# Mutating a minibinder against a Nonomuraea CdiI protein

The target was a CdiI immunity protein domain-containing protein from Nonomuraea.

Target sequence: MGAIGSMSDRDLQTIKECLHAAVDGPFFPDWEFQTLMGFSREEVSAIAQAWPHTDDPGEQDDAVNNVLNMLLGYPHGQWSSWPEYSSATPQDIARLLARWRGDDGFDSTPEGTFDRLR

Starting binder: MTIKELVKERISESDSDDEVVEVVREAYEKNKDSVDQEELNELMRFLNKRLHGRSIWRVVLILR

Backbone model:
Amino acid sequence: MGAIGSMSDRDLQTIKECLHAAVDGPFFPDWEFQTLMGFSREEVSAIAQAWPHTDDPGEQDDAVNNVLNMLLGYPHGQWSSWPEYSSATPQDIARLLARWRGDDGFDSTPEGTFDRLR
Amino acid sequence: MTIKELVKERISESDSDDEVVEVVREAYEKNKDSVDQEELNELMRFLNKRLHGRSIWRVVLILR
């Protein structure tokens, strides 16, 4: 089973919030979205709307990884808007991403994850 | 051959993130006049998985 099987209901809700934030929020400009994610905004929107269901688990895995990664690592300068989309902190997102990747126990803090994203 | 395939051919599982990023730089510089957005999407999906999201911002800067 992939990473989704190890996720709590709260984790699944947080991922849903991150996917919708990426699609609808001010974090990723249209001109760079596809380069950042490897998916169009429309493709991520479809994944977000179907979440947690998917016909393509590999695609879903990549989209979740990339969205969480770019929320943390892309210098969007929009963290002040983040509470409109989720109550999860950047630290919560970093820990969630580590669990998604299977990096449990190692580099689970925001500082460690952030350094690895650089 | 796509840019993803060129990069994948030149790296191994043991290469460091820095080595992977340098392979990407070289492949992109050599092919940038012919690479389209779909090829870049495929490359970025591969790199996000190969690097586990690490160093992706460095790659984005190369592609700008």
């Amino acid at each position: 089973m992939g990473a989704i099987g190890s996720m709590s209901d709260r984790d699944l809700q947080t991922i849903k919030e991150c996917l919708h934030a990426a699609v609808d929020g001010p974090f990723f400009p249209d001109w760079e979205f596809q380069t950042l994610m490897g998916f169009s905004r429309e493709e991520v929107s479809a994944i977000a709307q179907a979440w947690p269901h998917t016909d393509d688990p590999g695609e879903q895995d990549d989209a979740v990884n990339n969205v969480l990664n770019m929320l943390l690592g892309y210098p969007h300068g929009q963290w002040s808007s983040w509470p409109e989309y989720s109550s999860a902190t950047p630290q919560d997102i970093a820990r969630l991403l580590a669990r998604w990747r299977g990096d449990d126990g190692f580099d689970s803090t925001p500082e460690g994850t952030f350094d690895r994203l650089r | 051959m796509t840019i993803k395939e060129l990069v994948k051919e030149r790296i191994s599982e043991s290469d460091s993130d820095d080595e992977v990023v340098e392979v990407v730089r070289e492949a992109y510089e050599k092919n940038k006049d012919s690479v389209d957005q779909e090829e870049l999407n495929e490359l970025m999906r591969f790199l996000n998985k190969r690097l586990h999201g690490r160093s992706i911002w460095r790659v984005v800067l190369i592609l700008r």

All structures and binding changes came from a model's assessment of each variant's interface and were computed, not measured.

## Glu13→Pro and Lys49→His

In the starting binder, loop residue Glu13 had no steady target contact, while Lys49 on helix 3 grazed target Asp61 and Asp62. The mutant ranked far higher and became the incumbent.

The binder shifted, and His49 hydrogen-bonded to target Asp62, packing against it, Asn65 and Leu117. Binder Asn48 gained hydrogen bonds to target Leu36 and Asn65. Pro13 made no steady contact, so His49 seemed the likelier cause, though neither mutation was tested alone.

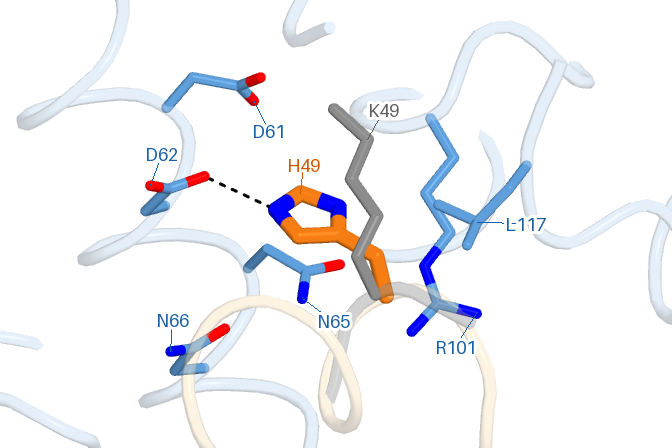
Lys49→His, with the old side chain (gray) overlaid on the new pose, the new one in orange, and target residues including Asp62 and Asn65 in blue. These views use one predicted model apiece and draw its polar contacts as dashes; the text follows the consensus of the predictions, so the two can differ.

## Arg54→Ala and Trp57→Tyr

On binder helix 4, Arg54 brushed target Gly73, and Trp57 lay against target Tyr74 and Pro75. The pair was predicted to be advantageous and was carried forward.

Both new residues kept those contacts. Smaller side chains may have fitted more easily, but the contacts did not explain the gain.

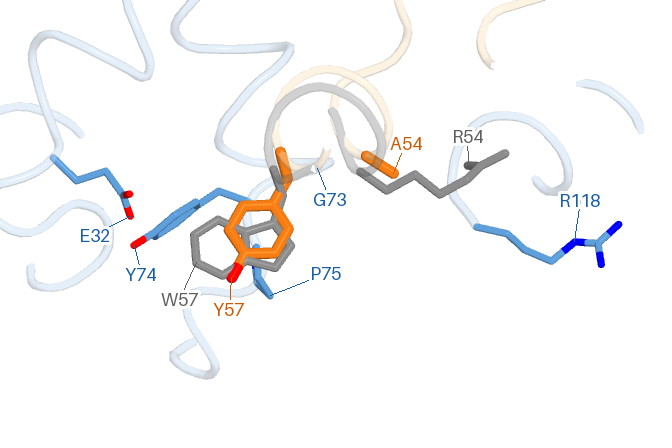
Arg54→Ala and Trp57→Tyr beside target Gly73, Tyr74 and Pro75.

## Ile56→Leu and Tyr57→Met

The incumbent's Ile56 rested on target Met70, and Tyr57 on target Tyr74 and Pro75. This mutant ranked lower and was dropped.

Leu56 and Met57 retained the same partners, suggesting a problem of shape, through either altered branching or loss of the ring.

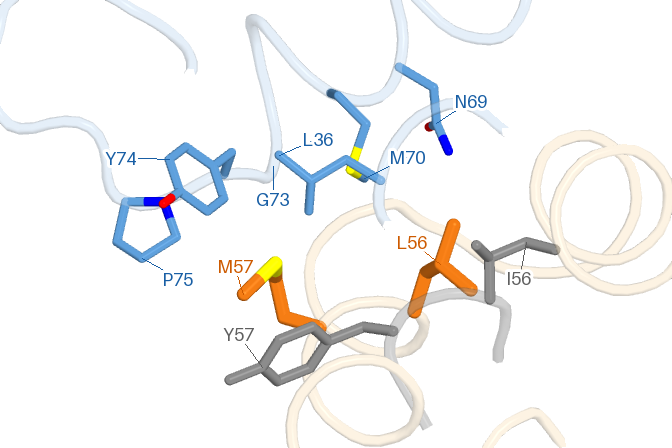
Ile56→Leu and Tyr57→Met with target Met70, Tyr74 and Pro75.

## Arg45→Ile and Tyr57→Met

Binder Arg45 hydrogen-bonded to the backbone of target Gly38 and lay along Gly38 and Phe39; Tyr57 met target Tyr74 and Pro75. The mutations were predicted to be tolerated, leaving the incumbent in place.

Ile45 lost the hydrogen bond but kept the packing and reached target Asp62, while Met57 preserved tyrosine's contacts. Packing apparently sufficed, which cast suspicion on Leu56 in the previous mutant.

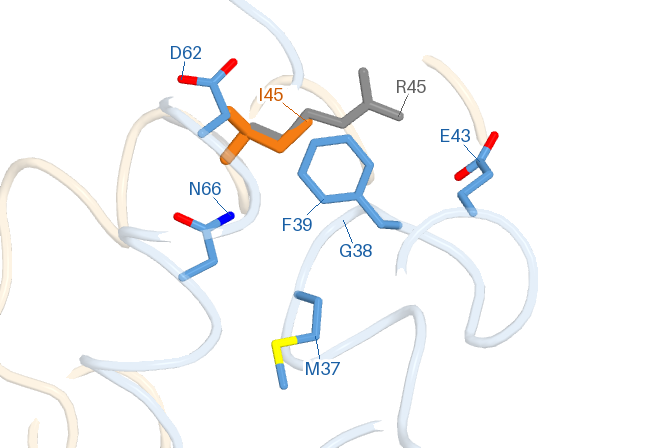
Arg45→Ile near target Gly38, Phe39 and Asp62.

## His49→Gln and His52→Ser

Binder His49 hydrogen-bonded to target Asp62 and touched Asn65, while loop residue His52 skimmed target Asn69. The ranking hardly moved, and the incumbent stayed.

Gln49 hydrogen-bonded to target Asp62 and Asn66, and Ser52 still skimmed Asn69. A neutral amide seemed able to stand in for histidine.

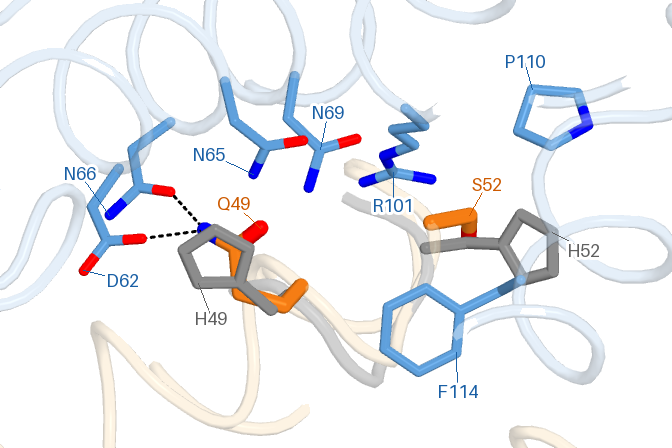
His49→Gln and His52→Ser with target Asp62, Asn66 and Asn69.

## Arg45→Glu and Leu51→Tyr

Arg45 covered target Gly38 and Phe39, and the backbone of binder Leu51 hydrogen-bonded to target Asn69. Replacing both was expected to hurt badly, and the mutant was discarded.

It could not be placed reliably on the target, leaving no contacts to interpret. Repulsion between Glu45 and target Glu43 or Asp62 was plausible, as was crowding by Tyr51.

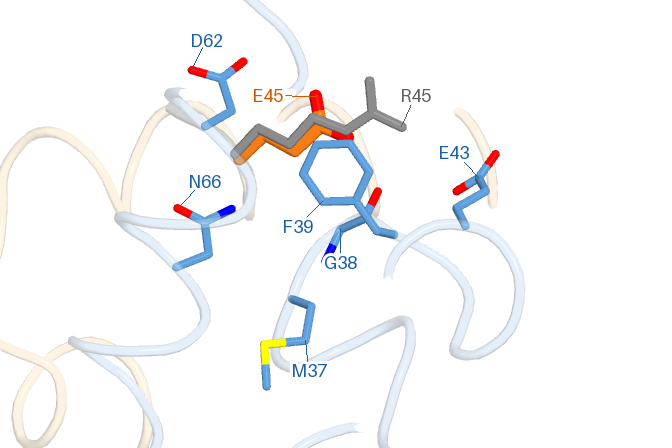
Arg45→Glu with target Gly38, Phe39, Glu43 and Asp62.

## Arg45→Asn and Asn48→Tyr

A turn along from Arg45 and its contacts with target Gly38 and Phe39, binder Asn48 hydrogen-bonded to target Asn69 and the Leu36 backbone. Its own backbone bonded to target Asn65, Asn69 and Arg101. The mutant ranked worse and was set aside.

Asn45 had no lasting contact, while Tyr48 reached the backbones of target Thr35 and Gly38. The binder shifted and its Asn41 disengaged, perhaps to accommodate the ring.

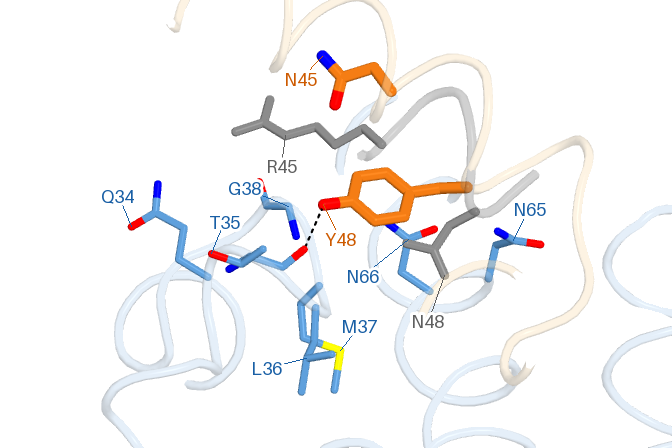
Arg45→Asn and Asn48→Tyr near target Thr35, Leu36 and Gly38.

## Tyr57→Trp and Arg64→Gln

Tyr57 sat against target Tyr74 and Pro75, and the binder's terminal Arg64 touched target Trp31 and formed a salt bridge with Glu32. These mutations were predicted to be severely damaging and were not kept.

Trp57 added contact with target Glu32, Gln64 offered that residue only a hydrogen bond, and binder Val60 and Leu63 lost some packing. Lost charge pairing and added bulk could both have contributed.

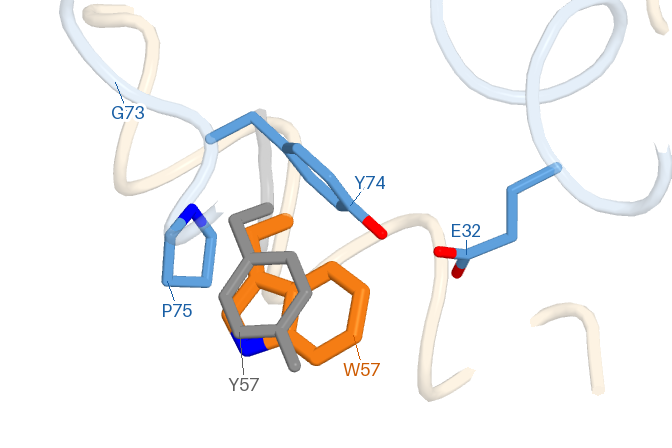
Tyr57→Trp beside target Glu32, Tyr74 and Pro75.

## His52→Tyr and Ala54→Phe

Binder His52 and Ala54 only grazed target Asn69 and Gly73, respectively. The mutant ranked far lower than the incumbent.

Tyr52 packed against target Leu97, Arg101 and Phe106 and hydrogen-bonded to Asp103; Phe54 found target Leu117. However, binder Asn41 and Val60 lost contacts, so the rings may have gained their footholds at the existing interface's expense.

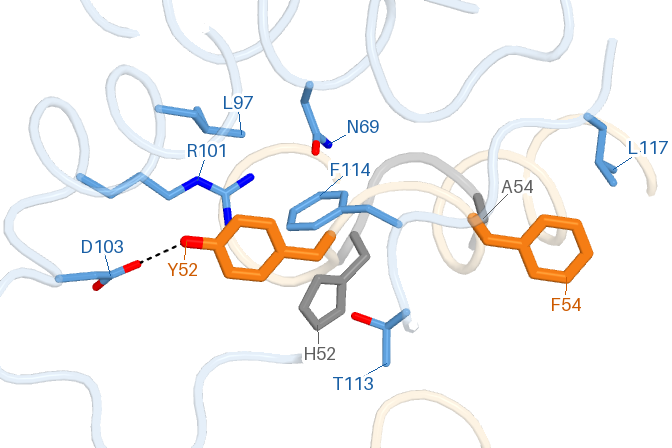
His52→Tyr and Ala54→Phe with target Leu97, Arg101, Asp103 and Leu117.

## Leu51→Ala and Ile56→Leu

Leu51 held target Asn69 through its backbone, and Ile56 contacted target Met70. The combination was expected to hurt, so the incumbent remained.

Both contacts survived, leaving the decline unexplained, although Leu56 had now appeared in another lower-ranked mutant.

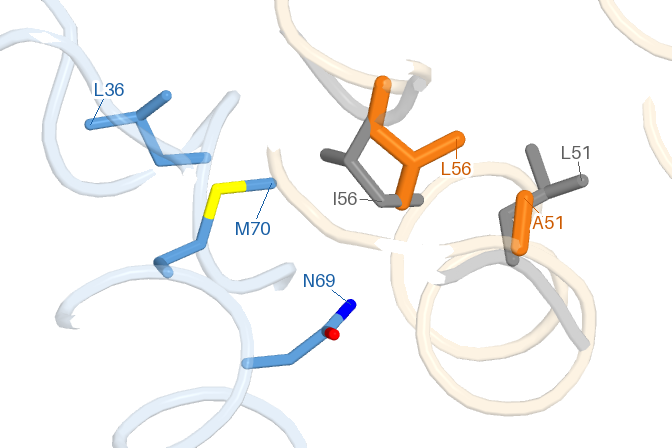
Leu51→Ala and Ile56→Leu near target Leu36, Asn69 and Met70.

## Asn48→Thr and Ile56→Leu

The Asn48 side chain bridged target Leu36 and Asn69, near where Ile56 met target Met70. This mutant ranked worse and was not retained.

Thr48 hydrogen-bonded to target Asn65, Asn66 and Asn69 but no longer to Leu36, and Leu56 added contact with Asn69. Either threonine's shorter reach or leucine's shape could have been responsible.

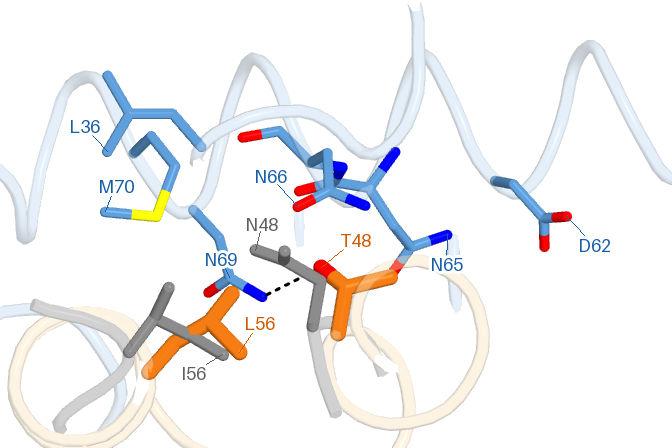
Asn48→Thr and Ile56→Leu with target Leu36, Asn66, Asn69 and Met70.

## Asn48→Val and Ala54→Lys

Asn48 offered its amide to target Leu36 and Asn69, whereas Ala54 scarcely reached target Gly73. A far lower ranking ruled this mutant out.

Val48 kept the bonds made by its backbone, and Lys54 remained marginal. Placing a nonpolar side chain among polar partners was probably costly, though the added charge could not be excluded.

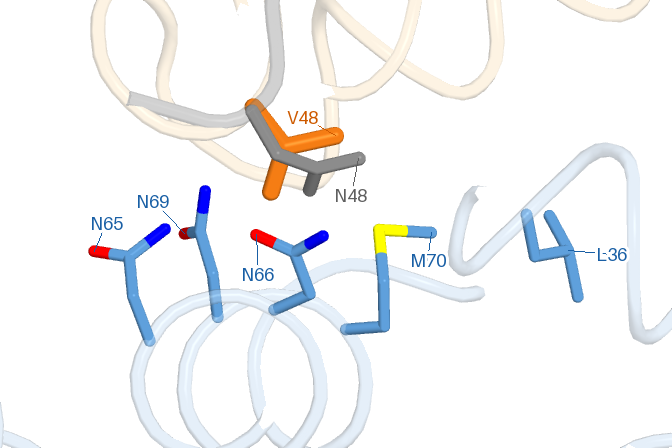
Asn48→Val among target Leu36, Asn65, Asn66 and Asn69.

## Gln37→Thr and Ile56→Leu

Binder Gln37 lightly touched target Gln34, and Ile56 leaned on target Met70. The pair was predicted to be damaging and was dropped.

Neither position changed partners. Every mutant containing Leu56 had ranked lower, which implicated leucine without isolating it.

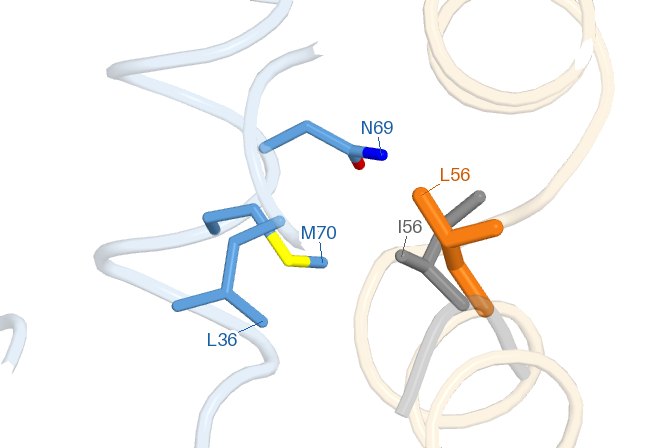
Ile56→Leu beside target Leu36, Asn69 and Met70.

## Asn41→Asp and Leu63→Ala

Binder Asn41 hydrogen-bonded to target Gln34 and packed against it and Gly38; Leu63 touched target Thr35. The mutant ranked about level with the incumbent, which stayed.

Asp41 reproduced asparagine's contacts, while Ala63 lost touch with the target. The Leu63 contact therefore looked dispensable.

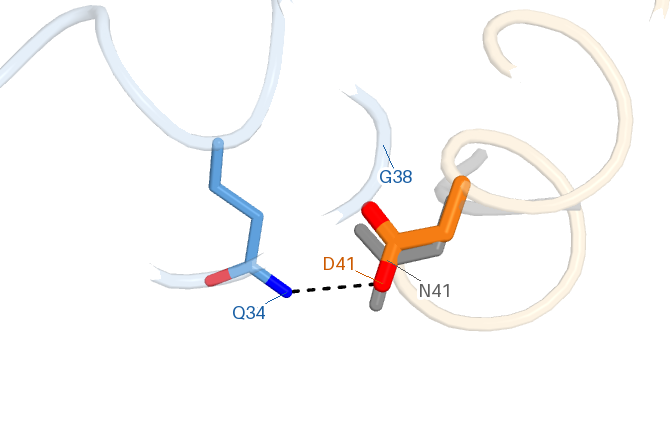
Asn41→Asp with target Gln34 and Gly38.

## Gln37→Arg and Gly53→Arg

Gln37 brushed target Gln34, and Gly53, at the start of binder helix 4, made a backbone hydrogen bond to target Asn69. The arginines were expected to hurt and were not adopted.

Arg37 packed against target Gln34, and Arg53 made extensive contacts, including a salt bridge to target Asp107. But the binder moved, breaking backbone bonds from its Asn48 and Leu51 to target Asn69, which probably outweighed the additions.

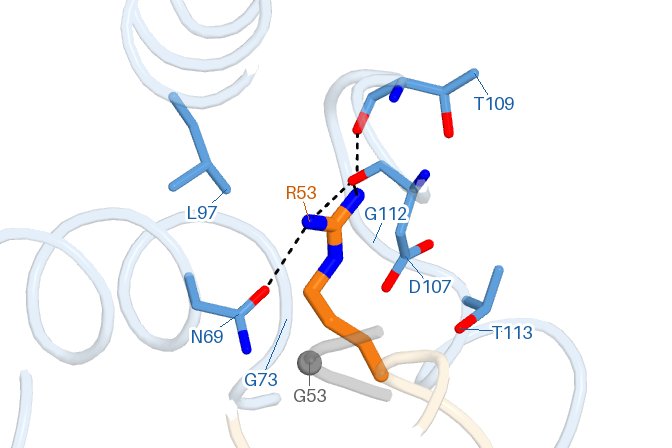
Gly53→Arg near target Asn69, Gly73 and Asp107.

## Asp17→Gln and Ile56→Val

Asp17, on binder helix 2, had no persistent target contact, while Ile56 adjoined target Met70. This mutant ranked better and became the incumbent.

Gln17 likewise lacked a steady contact, and Val56 still met Met70. Valine shares isoleucine's β-branching, which leucine lacks, and its smaller size may have suited the site, although Gln17 could also have contributed.

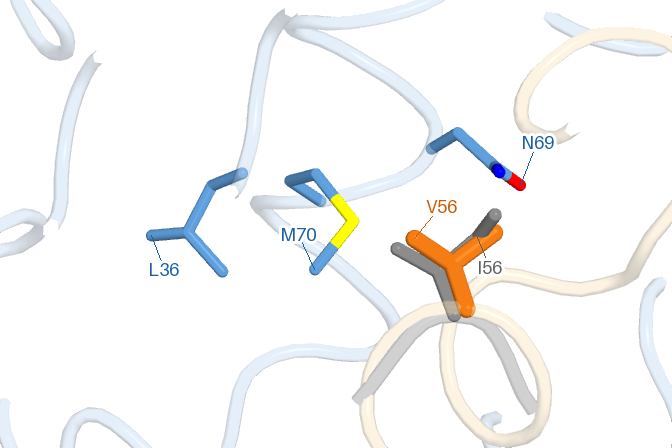
Ile56→Val beside target Leu36, Asn69 and Met70.

## Arg45→Leu and His49→Arg

Arg45 still engaged target Gly38 and Phe39, and His49 target Asp62 and Asn65. Against the new incumbent, the mutant ranked lower.

Leu45 kept the packing without the hydrogen bond, and Arg49 formed salt bridges with target Asp61 and Asp62. Since Ile45 had been tolerated, the long Arg49 seemed the likelier liability despite its complementary charge.

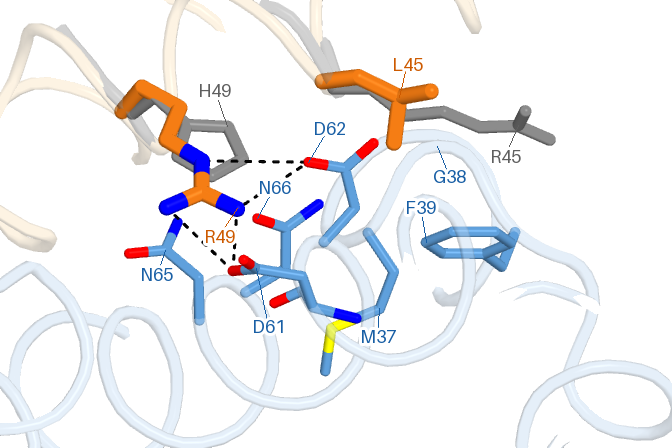
Arg45→Leu and His49→Arg with target Gly38, Phe39, Asp61 and Asp62.

## The final design and the target's preferences

The best design carried Glu13→Pro, Asp17→Gln, Lys49→His, Arg54→Ala, Ile56→Val and Trp57→Tyr. It ranked far higher than the start, with a confidently predicted interface.

Final binder: MTIKELVKERISPSDSQDEVVEVVREAYEKNKDSVDQEELNELMRFLNHRLHGASVYRVVLILR

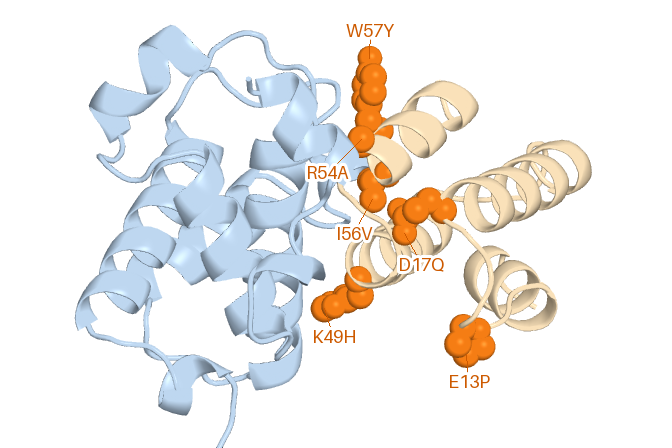
The final complex, with the target pale blue, the binder pale orange and the mutated side chains as orange spheres.

The predictions favored a polar center on the binder: Asn48 bridging target Leu36 and Asn69, histidine or glutamine at 49 facing target Asp62, and backbone bonds from 48, 51 and Gly53 to target Asn69. Nearby, binder position 41 accepted asparagine or aspartate, and 45 arginine or isoleucine.

Along helix 4, they favored a β-branched residue at 56 against target Met70, tyrosine or methionine at 57 against target Tyr74 and Pro75, and preserved packing by Val60. Just beyond, Arg64 paired with target Glu32.

Allowing for the paired mutations, the predictions argued against leucine at binder position 56, glutamate at 45, replacing Asn48 or Arg64, and adding bulk at 52 to 54. Extra contacts were not expected to help when they disrupted the central hydrogen bonds.